Biochemist: The target is a type II toxin-antitoxin system ParD family antitoxin from Pseudomonadota.

Its sequence is: MNVSLTPQLEEFVRRKVASGLYNNASEVVREGLRLMIEREAAAQRAPDAPGDAVQENKDRNEGRG

The starting minibinder is: PSPRTRRALARVERAITRKAAEHNDPAAGRRLRSIARRVVRRLGSERAQVEALELFLVLLRMSDDLGEILDIMEEADRLAAAA

Modelled complex:
């Protein structure tokens, strides 16, 4: 089995650049790091997101904090 | 750190060493290693630590611009510190 995830992530990054959404691969990585770190920070402040029924539920639409 | 995080960090550090050697810039290599270790220390969960390290590894493999790599990893460090 393939134990390395780096080639899969590299392909994903390449697809994002090819789609025209990002200027280059480094921009994709920068945005991915930003989103991941902000998500971790939000989880630490409010580990029980009120969105147990919330994130994609009809009652309430929560964006990111 | 967990064994999983240590393994991911070792992979990133090896990639940093290779990149720094390609640019003949060992000082940048030490700076990048220091940043990677700080980011791991600032992130609270093993999952976040491993995910950040995997993204660093992709960056190191896909970019040949050492200044760009430094800028992006320094930004991640700043975001982790603010979290």
């Amino acid at each position: 089995m393939n134990v390395s995830l780096t080639p899969q992530l590299e392909e994903f990054v390449r697809r994002k650049v090819a789609s025209g959404l990002y200027n280059n691969a480094s921009e994709v990585v920068r945005e991915g790091l930003r989103l991941m770190i902000e998500r971790e920070a939000a989880a630490q402040r409010a580990p029980d997101a009120p969105g147990d029924a919330v994130q994609e539920n009809k009652d309430r639409n929560e964006g990111r904090g | 750190p967990s064994p999983r995080t240590r393994r991911a960090l070792a992979r990133v550090e090896r990639a940093i060493t290779r990149k720094a050697a390609e640019h003949n810039d060992p000082a940048a290599g030490r700076r990048l290693r220091s940043i990677a270790r700080r980011v791991v220390r600032r992130l609270g969960s093993e999952r976040a630590q491993v995910e950040a390290l995997e993204l660093f590894l992709v960056l190191l493999r896909m970019s040949d611009d050492l200044g760009e790599i430094l800028d992006i990893m320094e930004e991640a460090d700043r975001l982790a510190a603010a979290a």

Structural biologist: All the structures and binding changes here are computed predictions, not laboratory measurements.

Biochemist: After A8R, how well does this binder bind?

Structural biologist: About as well as before, by prediction. Ala8, in the binder's first helix, has no consistent contact with the target, and the longer arginine only grazes target Val3. The contact between binder Leu57 and target Thr6 also drops out. The starting design remains the incumbent, the one we build on.

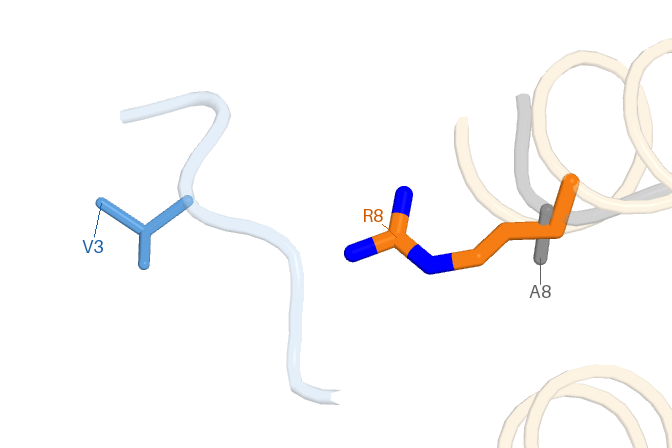
A8R near target Val3, with the old side chain in gray, the new one in orange and the target in blue. Only one of the repeated predictions is pictured each time, with dashes for its possible hydrogen bonds; the description keeps to bonds found in a majority of the models.

Biochemist: My colleague thinks the I72W candidate binds more poorly than the incumbent. Is that true?

Structural biologist: Yes, it is predicted to bind far more poorly, and it is dropped. Ile72, in the binder's fourth helix, rests against target Ser26 and Arg30. With tryptophan, the binder can no longer be placed reliably on the target. My inference is that the large ring needs more room than this site offers.

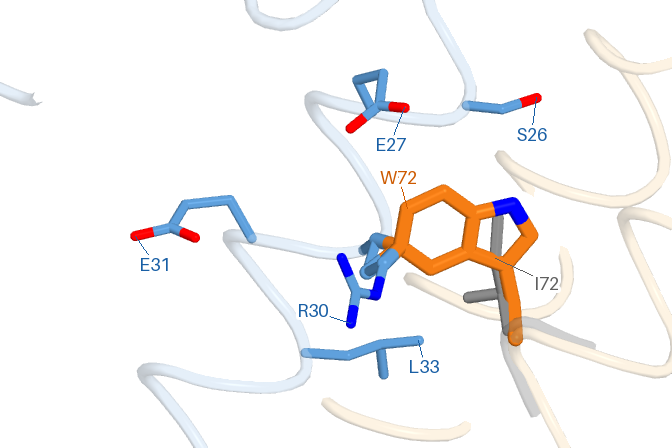
I72W with target Ser26, Glu27, Arg30, Glu31 and Leu33.

Biochemist: Can you determine whether binding rises after L43M/E54R?

Structural biologist: Predicted binding stays flat, so neither substitution is kept. Leu43, in a binder loop, skims target Ile37 and Glu40, while methionine settles against Ile37. In the binder's third helix, Glu54 lies against target Leu5, and arginine reaches Leu9 as well. The extra packing brings no net benefit.

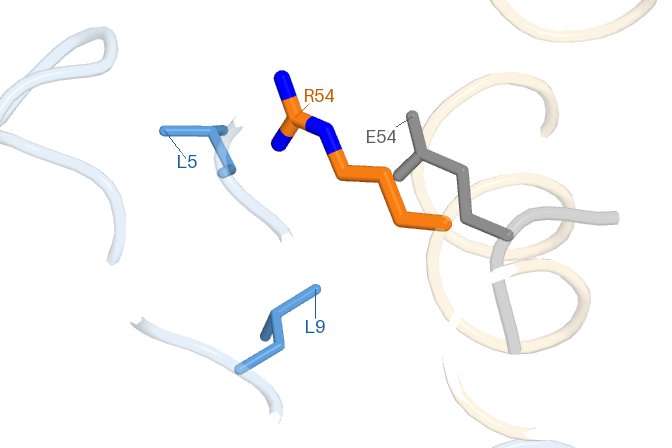
E54R beside target Leu5 and Leu9.

Biochemist: Does the G44P candidate bind less well than the incumbent?

Structural biologist: No, it is expected to bind just as well. Gly44, in the same binder loop, brushes target Glu40 and Gln44, and the proline ring meets both more fully. That closer fit against polar side chains seems to be worth little, and the incumbent stays.

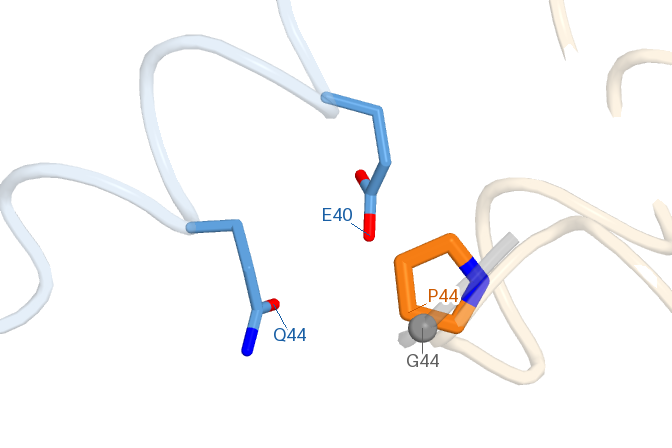
G44P next to target Glu40 and Gln44.

Biochemist: How well does the binder do after L79R?

Structural biologist: It is predicted to bind better than before, and this candidate becomes the incumbent. Leu79, in the binder's fourth helix, sits against target Arg34 and Ile37. Arginine keeps both contacts, although it puts a positive charge near that of Arg34, so the local contacts don't explain the gain. Elsewhere, binder Leu55 now meets target Gly32, and binder Ala76 meets target Leu33, which may mean the helices seat more snugly.

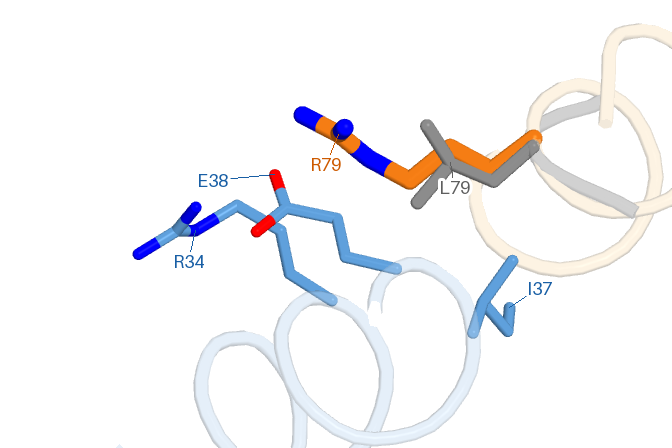
L79R with target Arg34, Ile37 and Glu38.

Biochemist: My colleague expects E54Y/R79H to weaken binding. What is your opinion?

Structural biologist: The prediction agrees with your colleague, so the incumbent stands. There, binder Glu54 touches target Leu5 and hydrogen-bonds to the side chain and backbone of target Thr6. Tyrosine lies against Leu5 and Leu9 but gives up those bonds. Binder His79 still contacts target Arg34 and Ile37. The missing hydrogen bonds are a plausible cost, but either substitution could be responsible.

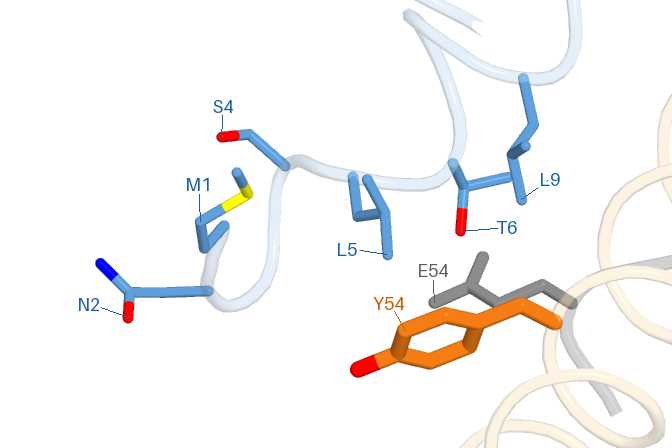
E54Y near the target's N-terminus, including Leu5, Thr6 and Leu9.

Biochemist: Does binding rise after L43R/E75H?

Structural biologist: No, predicted binding falls steeply, and the pair is discarded. Binder Leu43 only skirts target Met36, Ile37 and Glu40, whereas Glu75, in the binder's fourth helix, lies along target Arg30 and forms a salt bridge with it. Mostly neutral histidine would replace that charge poorly. I suspect this loss, but the substitutions come together and there is no dependable complex to inspect.

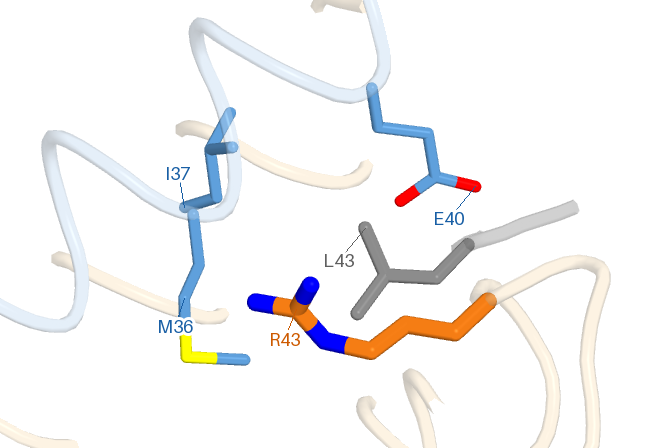
L43R with target Met36, Ile37 and Glu40.

Biochemist: Does the L60V candidate bind less well?

Structural biologist: No, just as well in the prediction. Position 60 is in the binder's third helix, but neither leucine nor valine engages the target consistently, which may be why trimming the side chain matters little. The incumbent keeps Leu60.

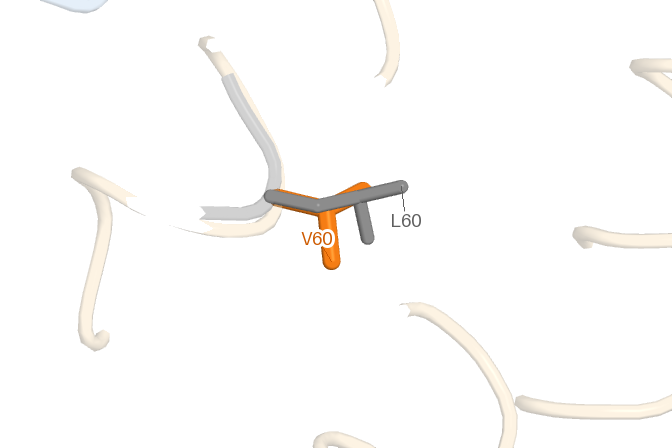
L60V, with no target residue near enough to be drawn.

Biochemist: After R79Y, how well does it bind?

Structural biologist: It is expected to bind less well than before, so binder Arg79 stays. Tyrosine keeps the contacts with target Arg34 and Ile37 and removes the pairing of like charges. Binder Leu43 gains contact with target Ile37, while binder Leu55 loses target Gly32. Relieving an apparent repulsion need not improve a design.

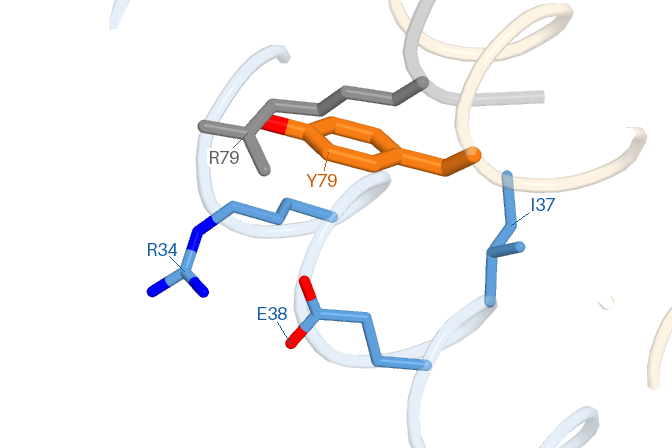
R79Y beside target Arg34, Ile37 and Glu38.

Biochemist: Is my colleague right that V58T/I72V binds more poorly than the incumbent?

Structural biologist: No, it is predicted to bind more strongly, and both substitutions join Arg79 in the incumbent. In the binder's third helix, Thr58 adds a hydroxyl while keeping valine's contacts with target Leu9 and Glu10. Binder Val72, a carbon smaller than isoleucine, still meets target Ser26 and Arg30. Binder Leu55 loses target Gly32, but binder Glu68 is no longer close to target Glu27, possibly easing repulsion. This pair alone can't tell us which substitution helps.

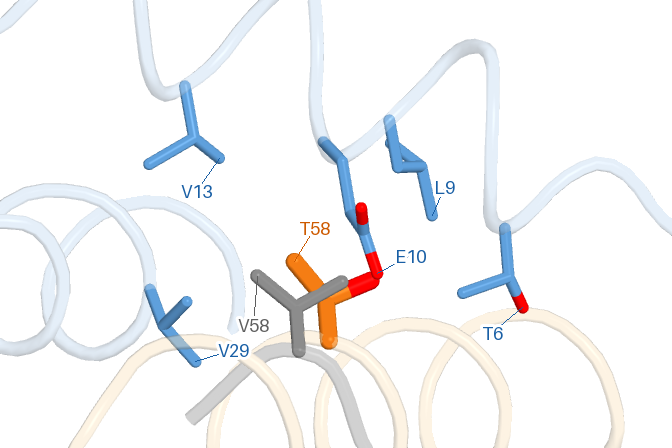
V58T among target Thr6, Leu9, Glu10, Val13 and Val29.

Biochemist: Tell me whether binding rises after E54S/V72Y.

Structural biologist: No, computed binding drops sharply, and neither is kept. Binder Glu54 hydrogen-bonds to target Thr6, and binder Val72 fits against target Ser26 and Arg30, but the candidate's placement is too uncertain to show what replaces these contacts. Serine may fall short of Thr6, and tyrosine may crowd position 72, as tryptophan seems to.

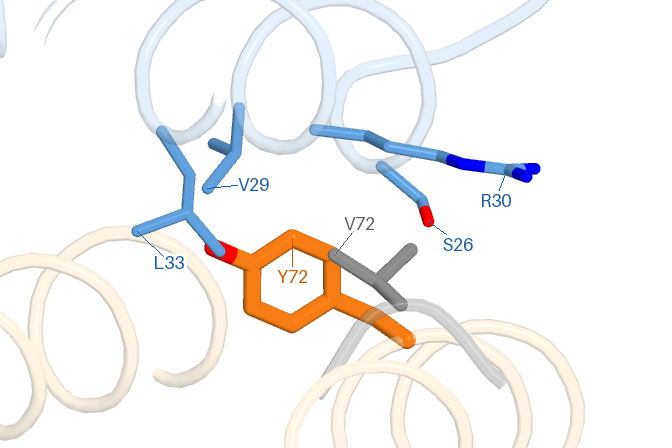
V72Y with target Ser26, Val29, Arg30 and Leu33.

Biochemist: Does L43W bind the target less well than the incumbent?

Structural biologist: Yes, less well by prediction, so binder Leu43 stays. Tryptophan presses against target Met36 and Ile37, which leucine only brushes. Binder Arg11 also gains a hydrogen bond to target Ser4, and binder Met62 reaches target Arg14. However, binder Ser45 loses a hydrogen bond to target Glu40. The bulky ring may disturb the loop enough to outweigh those additions.

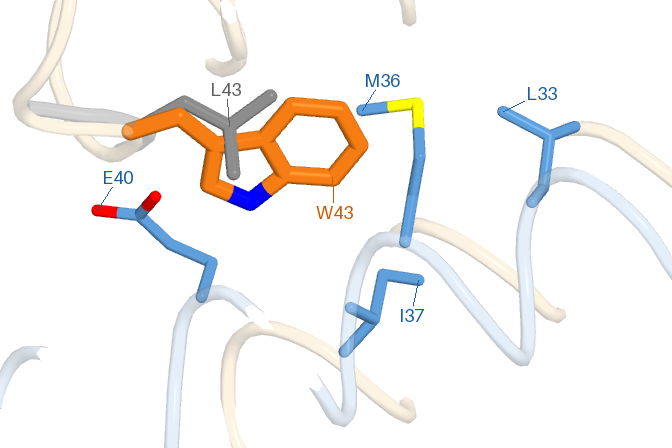
L43W beside target Leu33, Met36, Ile37 and Glu40.

Biochemist: How does binding fare after R11L/L55I?

Structural biologist: It is predicted to be weaker, and the incumbent holds. In the binder's first helix, Leu11 loses arginine's faint contact with target Asn2. In its third helix, Ile55 meets target Val29 and Leu33 just as leucine does. The contacts offer little explanation, though isoleucine branches closer to the backbone and may fit differently.

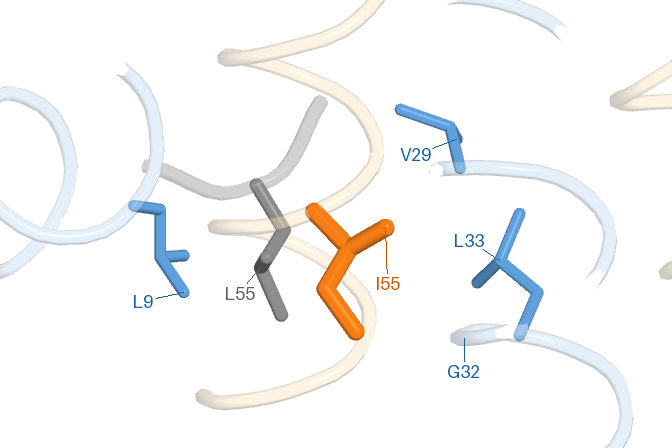
L55I with target Leu9, Val29, Gly32 and Leu33.

Biochemist: My colleague thinks L55F/R61P is a poorer binder than the incumbent. Do you agree?

Structural biologist: Yes, as far as the prediction goes, and it is set aside. Binder Phe55 adds target Leu9 and Gly32 to leucine's contacts. But proline at binder position 61 removes arginine's salt bridge to target Glu10, and binder Ala76 loses target Leu33. Proline also lacks the backbone NH used in helical hydrogen bonds, so it may distort the third helix and mask any benefit from the ring.

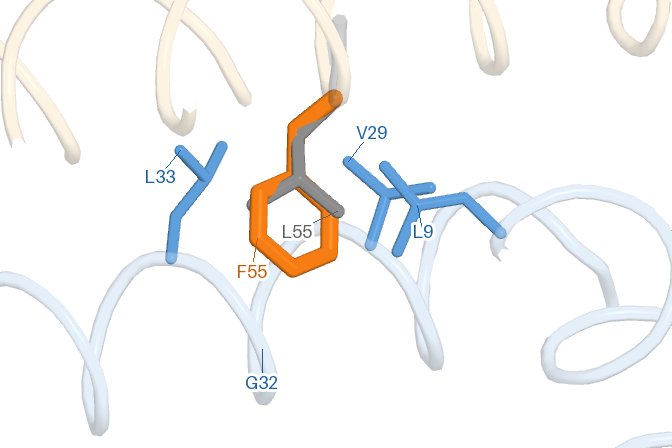
L55F among target Leu9, Val29, Gly32 and Leu33.

Biochemist: Can you determine whether R79F raises binding?

Structural biologist: Modelled binding falls, so the incumbent is unchanged. Binder Phe79 touches target Arg34 and Ile37, as arginine does. Leucine, tyrosine and phenylalanine all reach these residues and all trail arginine, suggesting that its charge or flexibility contributes something the contacts don't reveal.

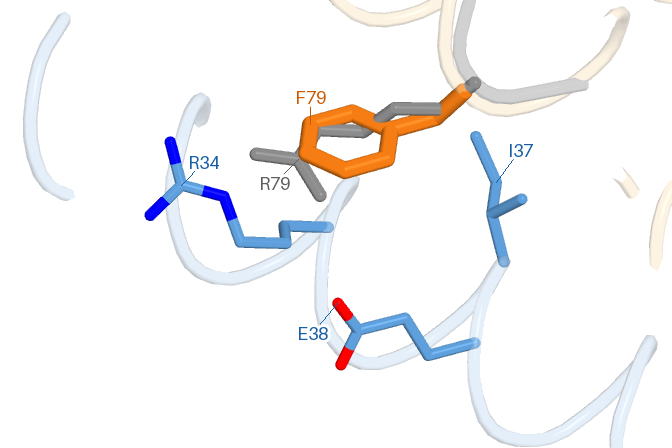
R79F next to target Arg34, Ile37 and Glu38.

Biochemist: Does the V72I candidate bind less well?

Structural biologist: Yes, it is expected to, and binder Val72 stays. Isoleucine has the same partners, target Ser26 and Arg30, but binder Glu68 again comes close to the negative charge of target Glu27. Because binder Thr58 is still present, this reversal isolates a benefit from valine, perhaps through a seating that keeps those glutamates apart.

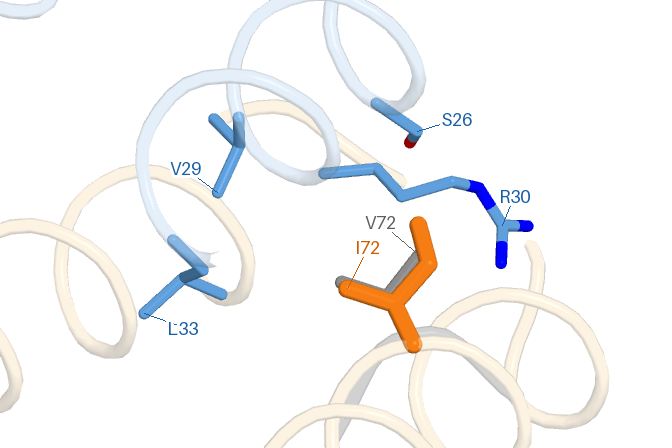
V72I with target Ser26, Val29, Arg30 and Leu33.

Biochemist: After R11D, how well does this binder bind?

Structural biologist: Computed binding is about the same as before, and the substitution isn't kept. Binder Arg11 only grazes target Asn2, and aspartate has no lasting contact. Tolerance of a charge reversal here hints that Ile55 is the costlier half of R11L/L55I, without proving it.

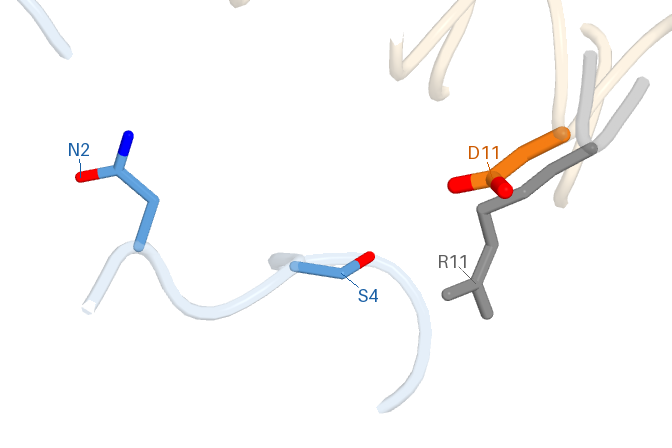
R11D near target Asn2 and Ser4.

Biochemist: Is it true, as my colleague thinks, that L55Y binds more poorly?

Structural biologist: No, predicted binding is stronger, and this candidate becomes the incumbent. Binder Leu55 contacts target Val29 and Leu33, and tyrosine extends that to Leu9, Gly32 and Met36. Since glycine has no side chain, target Gly32 plausibly leaves a hollow among these nonpolar residues that a flat ring can cover. Phenylalanine appears only together with R61P, so I can't say whether the hydroxyl matters.

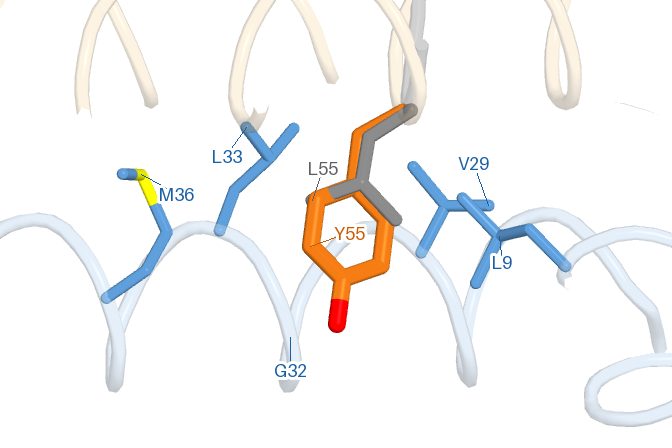
L55Y among target Leu9, Val29, Gly32, Leu33 and Met36.

Biochemist: Does binding rise after M62Q/E75M?

Structural biologist: No, it is predicted to fall a long way, and the pair is dropped. Met62, in the binder's third helix, nestles among target Glu10, Val13, Arg14 and Ala25, while binder Glu75 pairs with target Arg30. Glutamine makes the first position polar, and methionine removes the charge at the second. Either could hurt, and no trustworthy arrangement emerges to show new contacts.

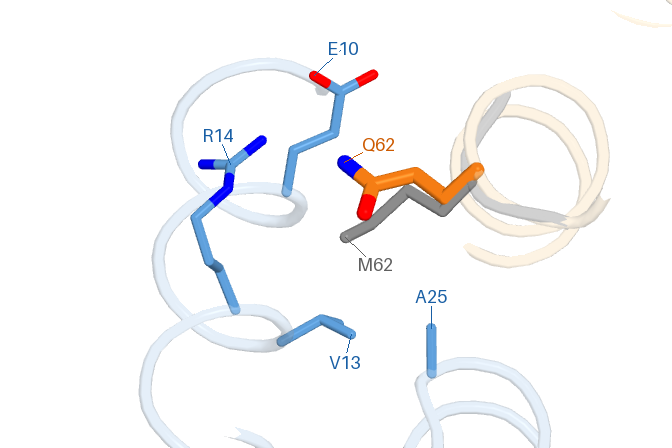
M62Q, with the candidate laid onto the earlier design's pose, beside target Glu10, Val13, Arg14 and Ala25.

Biochemist: Which design comes out best overall?

Structural biologist: The one carrying L55Y/V58T/I72V/L79R. It is predicted to bind far better than the start, and its interface is modelled with confidence.

Its sequence is: PSPRTRRALARVERAITRKAAEHNDPAAGRRLRSIARRVVRRLGSERAQVEALEYFLTLLRMSDDLGEILDVMEEADRRAAAA

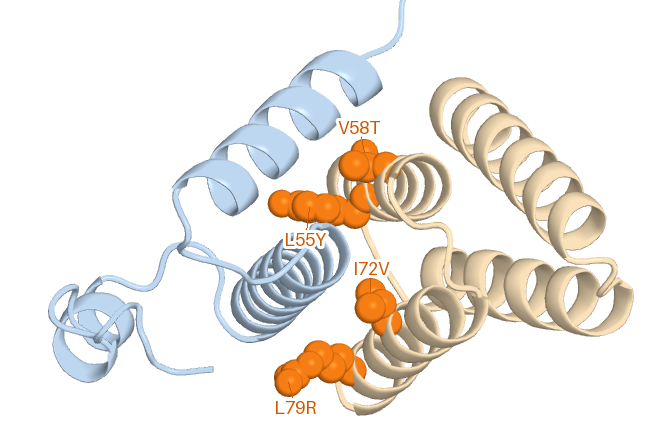
The whole final complex, with the target pale blue, the binder pale orange and the side chains that differ from the start as orange spheres.

Biochemist: So what does this target want from a binder?

Structural biologist: The predictions favor an interface carried mainly by the binder's third and fourth helices, with side-chain size matched to each site. Binder position 55 suits tyrosine, spread over the nonpolar patch around target Gly32 and Leu33. Position 72 suits a small valine against target Arg30, and position 79 does best with arginine among the residues tried, despite nearby target Arg34. Binder Phe56, Thr58, Leu59 and Met62 supply further packing, although threonine's own benefit is unresolved.

Around that core, the favored design keeps its polar partners. Binder Arg61 pairs with target Glu10, binder Asp71 and Glu75 pair with target Arg30, and the binder loop at Gly44 and Ser45 hydrogen-bonds to target Glu40.

The predictions argue against aromatic rings at binder positions 72 and 79, and against tryptophan at 43. Proline at 61, glutamine at 62 and loss of the negative charge at 75 also look risky, though that evidence comes only from paired substitutions. The single changes at 8, 11, 44 and 60 offer no clear predicted gain.